# Mutating a Minibinder Against a Helical Face of a DUF2521 Protein

The surface covered by this binder belonged to a DUF2521 family protein from Peribacillus. It was largely helical, with hydrophobic side chains set among acidic and basic ones. The 67-residue minibinder faced it with three strands and a helix. No experiments were used: all structures and binding effects were computational predictions.

Target sequence: MNVIMGLQERQREKQINYERRLLRDLSIEKLKVRILDFFNHDYSLGLCLTDVLEEGCFDVAIEAFLLGGNYGKFGYYGESMEDSRLRCKQEEKHLVDTLFNFILYWGKAGKMDIYSESLFYHCSAYVETWWLQGFQAGAKYYKLRLH

Starting binder: DDDDDDRVRLYLIEALPADDDGDDEYWFIFRIEDAAGRRRSILATGPEAALPDLVRAALARFRARFV

Predicted complex (target, then binder):
């Protein structure tokens, strides 16, 4: 039991509660289907879905969704998705790189070439998909809180 | 190594019924935070009674890392 519960711990718990509320708009069923589609559409890449790969894709999807959700208020105030996306360009790039390197490491069954630009493009599209859904969920959540 | 596990926190974010086929089957979303403040999400599936075991498994999966 952690006896020392300071402001950082309370702020962390508030952040977790916020994430819970955003994730209510996330369909786990759609997420699992999207992961399957990611691997099925790219049979030419030689990727085989495994439990480890599915878990990594799930993790990145959640992070991308939450990242987009954090910027949803700007969409509510009329900022374009593109402009809001630029605000978190570094974070989004980190997620894409994380997913790409994760698949290279754990996807050995496909023997993927490190020069596969198709894999990087698919990782980028996957992250973008979840970011946009999170952005819309965040805008919706923010609208409901105000109105 | 071993010291990293002492500073890992796990939060249960969601507990959702899985498909109707499994009457007591749930999807659990765990958020796990390491000492550096990085967070990862792990999806676990099972009956509610298995939650303590699913938590231990999620922490082991986080320790194994995806890199």
């Amino acid at each position: 039991m952690n006896v020392i519960m300071g402001l950082q711990e309370r702020q962390r718990e508030k952040q977790i509660n916020y994430e819970r509320r955003l994730l209510r708009d996330l369909s786990i069923e759609k997420l699992k289907v999207r992961i399957l589609d990611f691997f099925n559409h790219d049979y030419s890449l030689g990727l085989c879905l495994t439990d480890v790969l599915e878990e990594g894709c799930f993790d990145v999807a959640i992070e991308a969704f939450l990242l987009g959700g954090n910027y949803g208020k700007f969409g509510y105030y009329g900022e374009s998705m593109e402009d809001s996306r630029l605000r978190c360009k570094q974070e989004e790039k980190h997620l894409v790189d994380t997913l790409f390197n994760f698949i290279l490491y754990w996807g050995k069954a496909g023997k993927m070439d490190i020069y596969s630009e198709s894999l990087f493009y698919h990782c980028s599209a996957y992250v973008e998909t979840w970011w946009l859904q999170g952005f819309q969920a965040g805008a919706k959540y923010y609208k409901l809180r105000l109105h | 190594d071993d010291d990293d596990d002492d500073r890992v926190r796990l939060y249960l974010i969601e507990a959702l019924p899985a498909d109707d086929d499994g009457d007591d089957e749930y999807w659990f979303i765990f958020r796990i935070e390491d000492a550096a403040g990085r967070r990862r999400s792990i999806l676990a599936t099972g009956p509610e009674a298995a939650l303590p075991d699913l938590v231990r498994a999620a922490l082991a999966r986080f320790r194994a890392r995806f890199v």

Each design mutated the baseline, the best binder found up to that point. Mutated residues always belonged to the binder, and their contact partners to the target.

## Design 1: Leu12 to Phe, Arg31 to Tyr, Arg39 to Tyr, Phe66 to Met

Leu12 and Phe66 made backbone hydrogen bonds to target Arg20 and Trp106, respectively. Arg31 formed salt bridges with target Glu19 and Glu63, which Arg39 only grazed. Swapping in all four mutations left a much weaker predicted binder, with no reliable pose. Removing positive charge beside the glutamates was one plausible cause.

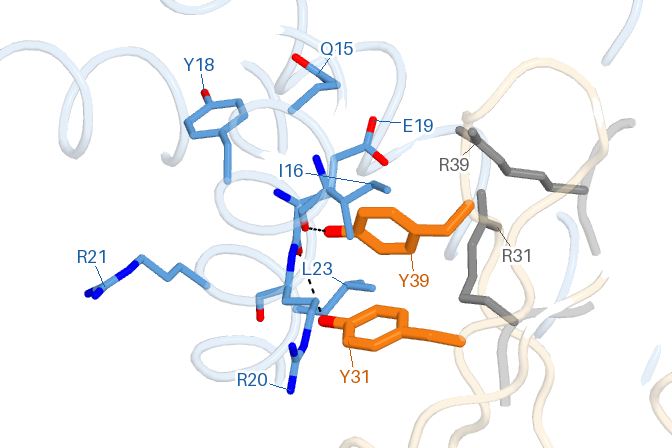
Arg31 to Tyr and Arg39 to Tyr near target Ile16 and Glu19, with old side chains gray, new ones orange and target residues blue. Here and below, any dashes link polar atoms that lie close in one sampled model; a bond that most other predictions lack is treated as absent in the text.

## Design 2: Arg9 to Phe, Ile29 to Val, Ser41 to Tyr, Leu43 to Thr

Arg9 paired with target Glu9 but lay near the like-charged Arg12. Ile29 and Leu43 rested on target Ile28 and Phe58, while Ser41 touched Phe58, Ile62 and Asp59. The sequence containing these mutations was predicted to bind about as tightly, so the baseline stayed. In a shifted pose, Phe9 had no stable partner, Val29 met target Leu23, and Tyr41 and Thr43 hydrogen-bonded to Glu19 and Asp59, respectively. Gains apparently offset losses.

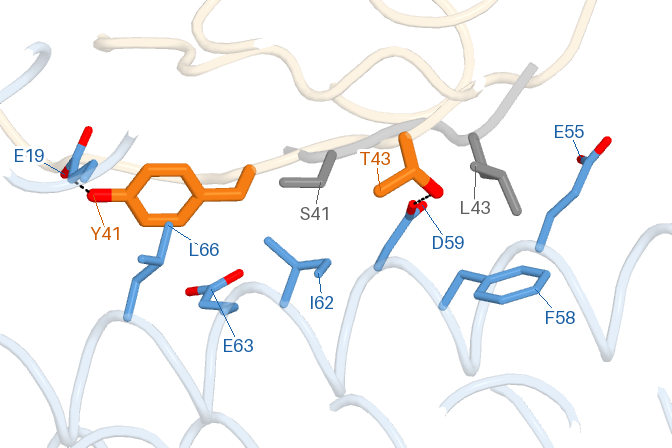
Ser41 to Tyr and Leu43 to Thr near target Glu19, Asp59 and Ile62.

## Design 3: Tyr11 to Asp, Leu43 to Ile

Tyr11, on the first strand, lay against target Arg12 and Ile16; Leu43, on the third, against Ile28 and Phe58. The short version: likely much worse binding. No dependable complex emerged. A small, charged aspartate probably could not replace the ring's nonpolar surface.

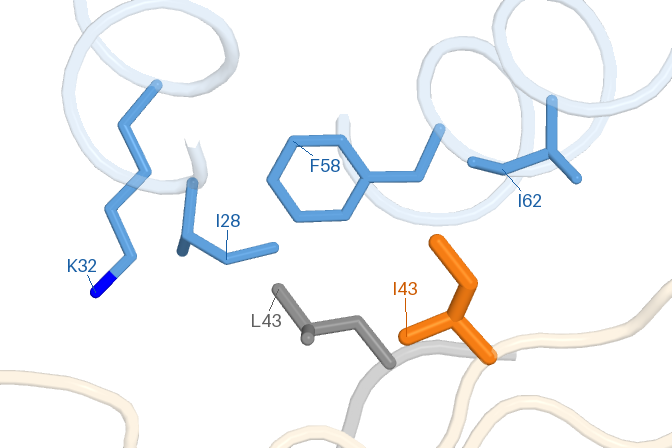
Leu43 to Ile near target Ile28 and Phe58.

## Design 4: Arg9 to Asn, Leu43 to Glu

Arg9 bridged to target Glu9, and Leu43 covered Ile28 and Phe58. Introducing asparagine and glutamate made the binder far weaker in prediction, its placement uncertain. Design 2 had tolerated losing Arg9, so suspicion fell on putting a carboxylate against hydrophobic residues.

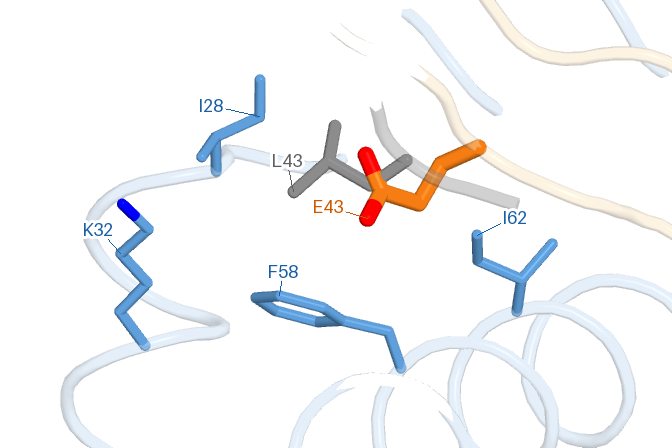
Leu43 to Glu near target Ile28 and Phe58.

## Design 5: Tyr11 to Met, Arg39 to Thr

Tyr11 covered target Arg12 and Ile16, while Arg39 skirted Glu19, Asp59 and Glu63. This sequence was predicted to bind far more loosely, without a settled pose. Flexible methionine may have been a poor substitute for a flat ring, though the lost charge could also have mattered.

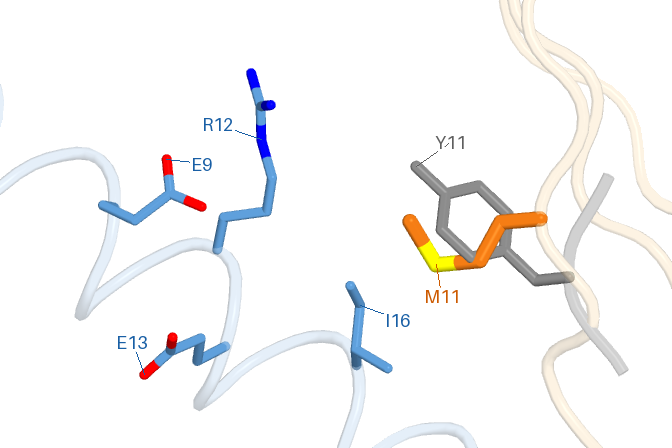
Tyr11 to Met near target Arg12 and Ile16.

## Design 6: Ile29 to Val, Arg61 to Lys

Ile29, on the second strand, contacted target Ile28 and Phe58; Arg61, on the helix, paired with Glu55. In short, binding was likely much worse, and no credible pose was found. Val29 had been tolerated in Design 2, hinting that lysine could not reproduce arginine's hydrogen-bonding geometry.

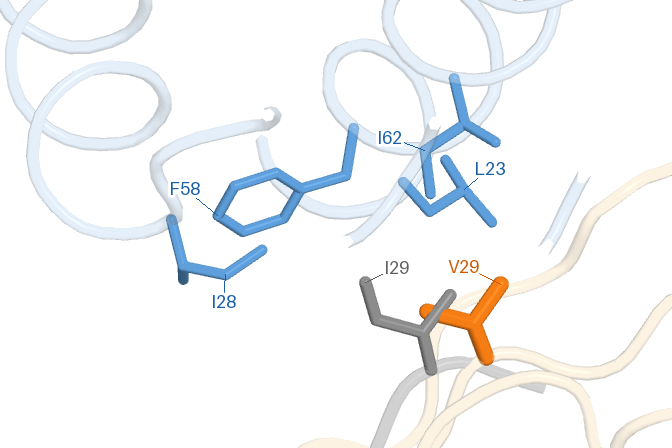
Ile29 to Val near target Ile28 and Phe58.

## Design 7: Arg61 to His, Phe66 to Tyr

Arg61 held the salt bridge to target Glu55, and Phe66 the backbone hydrogen bond to Trp106. Swapping in histidine and tyrosine left a far weaker predicted binder that could not be placed reliably. Histidine, shorter and mostly neutral, was unlikely to preserve the ion pair.

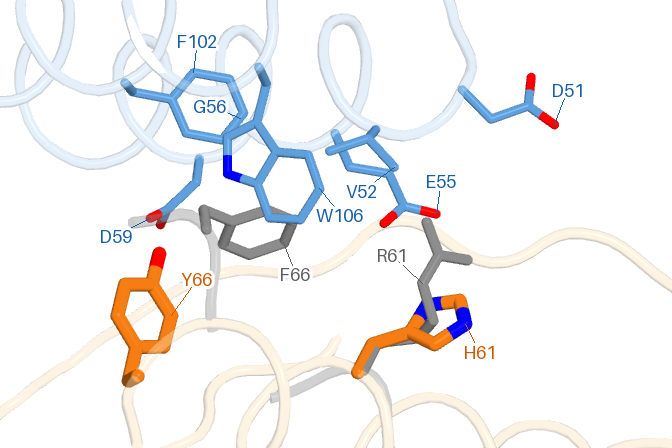
Arg61 to His and Phe66 to Tyr near target Glu55 and Trp106.

## Design 8: Tyr11 to Ile, Leu16 to Glu, Arg39 to Phe, Arg61 to Lys

Tyr11 touched target Arg12 and Ile16, Leu16 touched Ile28, Arg39 bordered the acidic residues, and Arg61 paired with Glu55. The resulting sequence was expected to bind much more loosely and lacked a trustworthy pose. The lost ring, the charge beside target Ile28 and either arginine replacement were all possible causes.

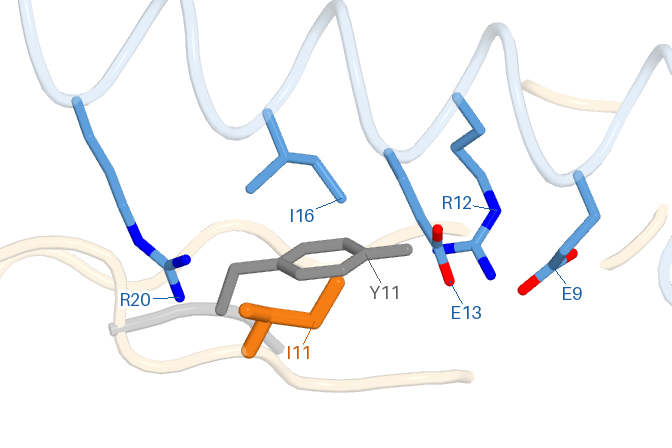
Tyr11 to Ile near target Arg12 and Ile16.

## Design 9: Tyr11 to Pro, Glu33 to Asp

Both original residues engaged target Arg12, Tyr11 by packing and Glu33 by a salt bridge. The short version: likely far worse binding. The complex was poorly defined. Proline lacks a backbone amide hydrogen and may have disrupted the strand, besides removing the ring.

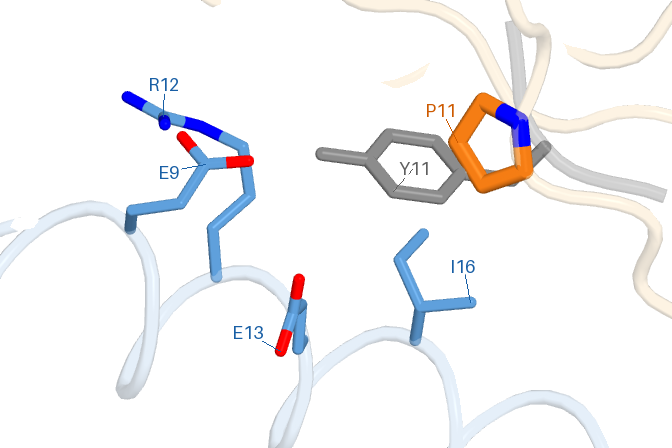
Tyr11 to Pro near target Arg12 and Ile16.

## Design 10: Arg31 to Trp, Val67 to Met

Arg31 bridged target Glu19 and Glu63, whereas the terminal Val67 brushed Tyr105 and Trp106. These substitutions left the binder much weaker in prediction, with no clear docking position. As in Design 1, an aromatic ring presumably could not satisfy the two carboxylates.

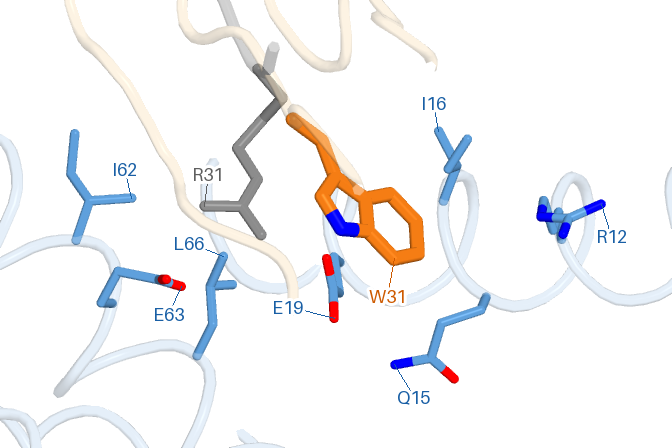
Arg31 to Trp near target Glu19 and Glu63.

## Design 11: Leu12 to Ile, Glu33 to Asp

Leu12 made a backbone hydrogen bond to target Arg20, and Glu33 paired with Arg12. The sequence containing both mutations bound with essentially unchanged predicted tightness, and the baseline stayed. Both interactions survived, although binder Arg9 lost its salt bridge. The tolerance of Asp33 pointed to proline as the problem in Design 9.

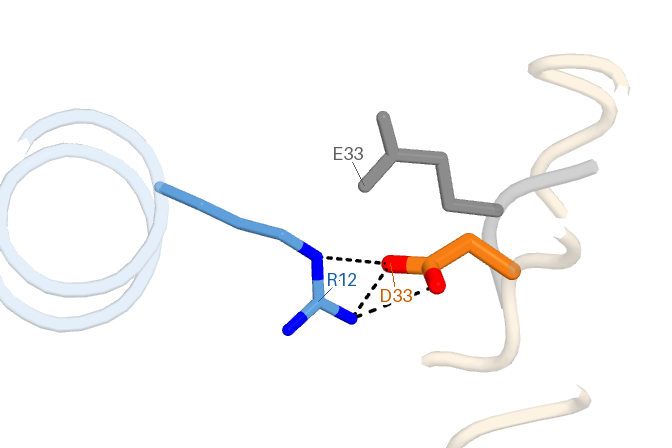
Glu33 to Asp near target Arg12.

## Design 12: Ile13 to Leu, Trp27 to Tyr, Ser41 to Ala, Leu43 to Ile

Ile13 touched target Ile16 and Arg20; Trp27 touched Ile28, Glu29 and Lys32. Ser41 and Leu43 flanked target Phe58, with Ser41 making a backbone hydrogen bond to Asp59. In brief, binding was likely better, and this became the baseline.

The pose shifted. Leu13 additionally reached target Glu19 and Leu23, and Tyr27 traded Glu29 for Phe58. Ala41 and Ile43 made backbone hydrogen bonds to target Glu63 and Asp59, respectively. The four together seemed to seat the sheet better. The presence of Ile43 also strengthened the case against Asp11 in Design 3.

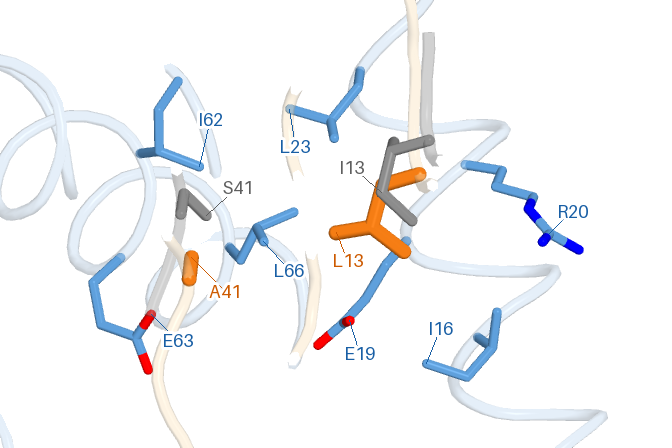
Ile13 to Leu and Ser41 to Ala near target Ile16, Leu23 and Ile62.

## Design 13: Leu13 to Pro, Glu14 to Thr

Leu13 nestled among target Ile16, Glu19, Arg20 and Leu23, and Glu14 also touched Leu23. Swapping in proline and threonine left a much weaker predicted binder. Thr14 retained its contact, but Pro13 only grazed target Arg20, making the lost leucine packing the likelier cause.

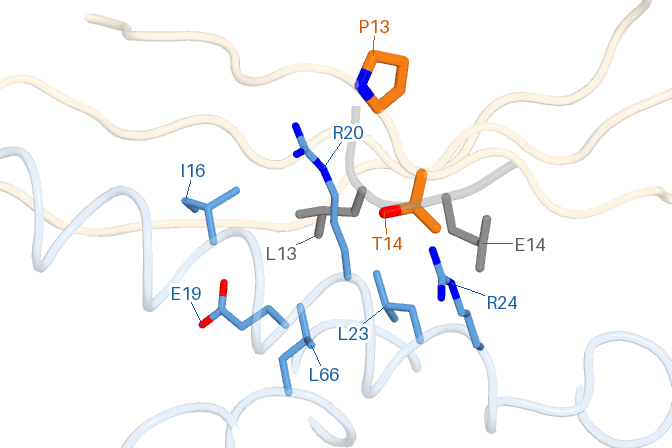
Leu13 to Pro and Glu14 to Thr near target Arg20 and Leu23.

## Design 14: Leu13 to Trp, Val67 to Met

Leu13 occupied the space between target Ile16 and Leu23, while Val67 now had no consistent partner. This sequence was predicted to bind far more loosely and found no reliable pose. Tryptophan was probably too bulky, although Met67, shared with Design 10, could not be cleared.

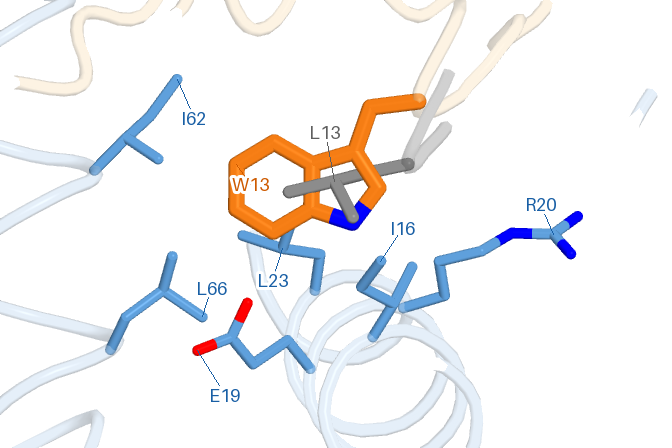
Leu13 to Trp near target Ile16, Arg20 and Leu23.

## Design 15: Glu14 to Ser, Ile42 to Thr

Glu14 leaned on target Leu23, and Ile42 lay at the edge of Asp59. The short version: likely better binding. Both mutations entered the baseline. Ser14 kept the Leu23 contact, and Thr42 hydrogen-bonded to Asp59, although binder Arg61 lost a salt bridge to that aspartate. The new hydroxyl contact may have helped, as may removing a charge beside leucine.

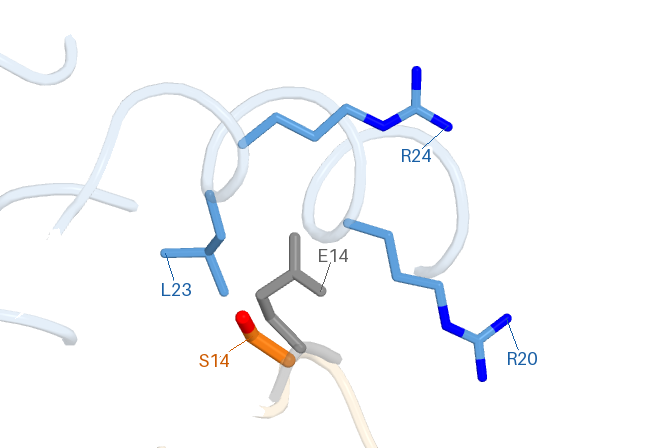
Glu14 to Ser near target Arg20, Leu23 and Arg24.

## Design 16: Glu33 to Trp, Arg40 to Lys

Glu33 paired with target Arg12, and Arg40 lightly touched Glu63. Swapping in tryptophan and lysine left an about equally good predicted binder, and neither was retained. Lys40 remained peripheral, while Trp33 spread across target Arg12, Gln15 and Ile16. Packing apparently compensated for the ion pair.

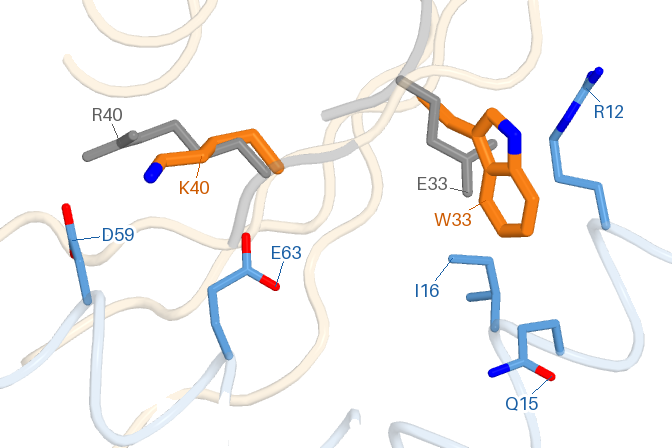
Glu33 to Trp and Arg40 to Lys near target Arg12, Ile16 and Glu63.

## Design 17: Leu16 to Val, Ala18 to Lys, Glu33 to His, Ala41 to Leu

Leu16 grazed target Leu26 and Ile28, and Ala18, in a loop, had no steady partner. Glu33 paired with target Arg12, and Ala41 sat against Glu63. The sequence containing these mutations was predicted to bind much more loosely.

Val16, Lys18 and Leu41 gained contacts with target Ile28, Lys32 and Ile62, respectively, but His33 scarcely reached Arg12. Binder Thr42 and Ile43 lost their hydrogen bonds to target Asp59, suggesting that the larger Leu41 had disturbed the third strand in this pose.

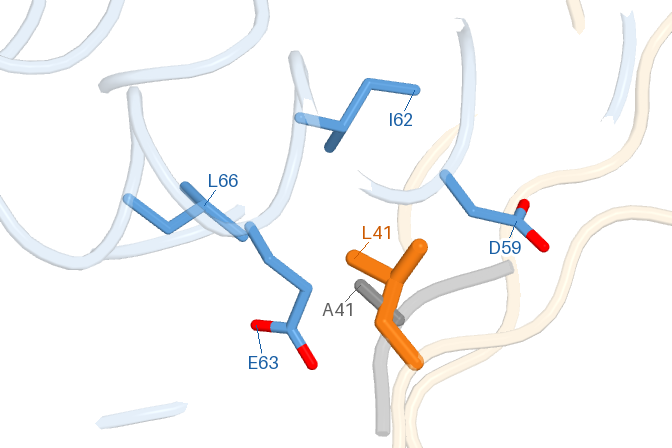
Ala41 to Leu near target Asp59, Ile62 and Glu63.

## Design 18: Leu16 to Met, Glu33 to Lys, Arg40 to Glu, Ala41 to Val

Leu16 lay near target Ile28, Glu33 paired with Arg12, and Arg40 and Ala41 adjoined Glu63. In short, binding was likely far worse, with no dependable pose. Two charge reversals offered a plausible explanation: Lys33 would face target Arg12, and Glu40 would approach Glu63.

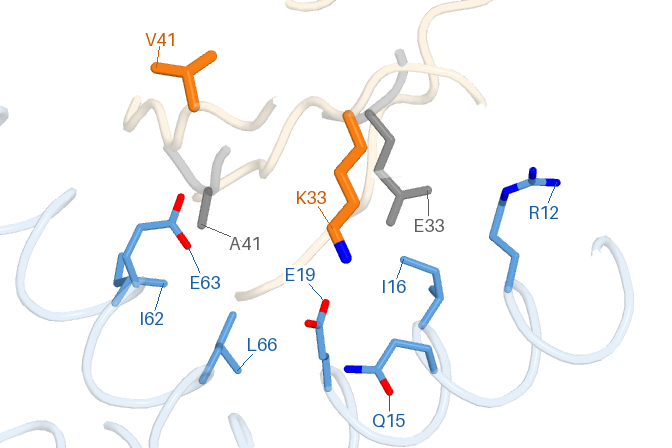
Ala41 to Val and Glu33 to Lys near target Arg12, Ile62 and Glu63.

## Design 19: Thr42 to Ile, Arg65 to Trp

Thr42 hydrogen-bonded to target Asp59, while Arg65, near the helix end, made no lasting contact. Swapping in isoleucine and tryptophan left a stronger predicted binder, which became the baseline. The restored Ile42 gave up the hydrogen bond. Trp65 formed one with Asp59 and settled against target Gly56, Val60, Thr98 and Phe102. Its broad ring probably supplied the gain by covering this largely nonpolar patch.

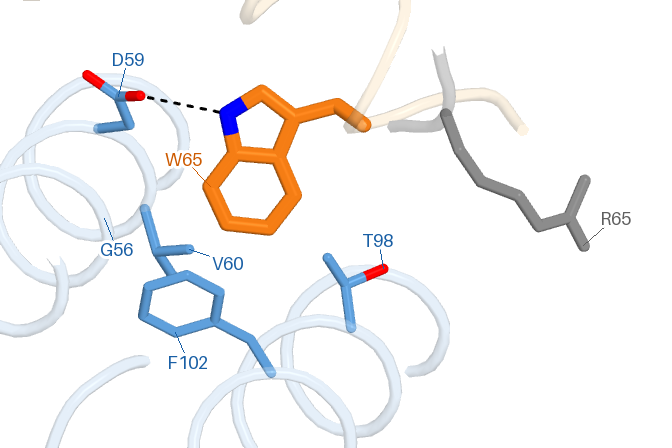
Arg65 to Trp near target Gly56, Asp59, Val60, Thr98 and Phe102.

## The resulting binder

Design 19 was the best overall, with a confidently modelled interface and much better predicted binding than the start. It retained Leu13, Ser14, Tyr27, Ala41, Ile43 and Trp65.

Final binder: DDDDDDRVRLYLLSALPADDDGDDEYYFIFRIEDAAGRRRAIIATGPEAALPDLVRAALARFRAWFV

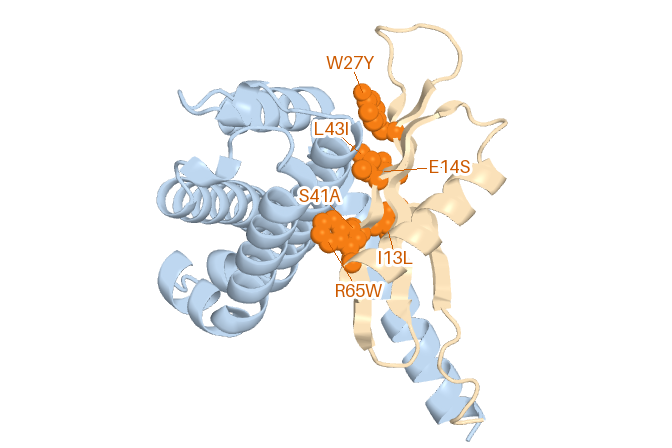
The final complex, with the target pale blue, the binder pale orange and side chains differing from the start as orange spheres.

## What the predictions favored

Because mutations always came in groups, preferences at single positions remained inferences. The predictions favored nonpolar packing across the binder's sheet: Tyr11 on target Arg12 and Ile16, Leu13 between Ile16 and Leu23, Tyr27 on Ile28 and Lys32, and Ile29 on Leu23 and Ile62. On the third strand, a small Ala41 and a hydrophobic Ile43 accompanied backbone hydrogen bonds to target Glu63 and Asp59. Trp65 extended the interface to target Val60 and Phe102.

The acidic residues appeared to call for arginine: binder Arg31 for target Glu19 and Glu63, and Arg61 for Glu55 and Asp59. Binder position 33 accepted either an acid or tryptophan beside target Arg12.

The predictions disfavored every design that replaced binder Tyr11, Leu13, Arg31 or Arg61. They also argued against proline in the first strand, carboxylates facing target Ile28 and Phe58, and like charges facing target Arg12 or Glu63.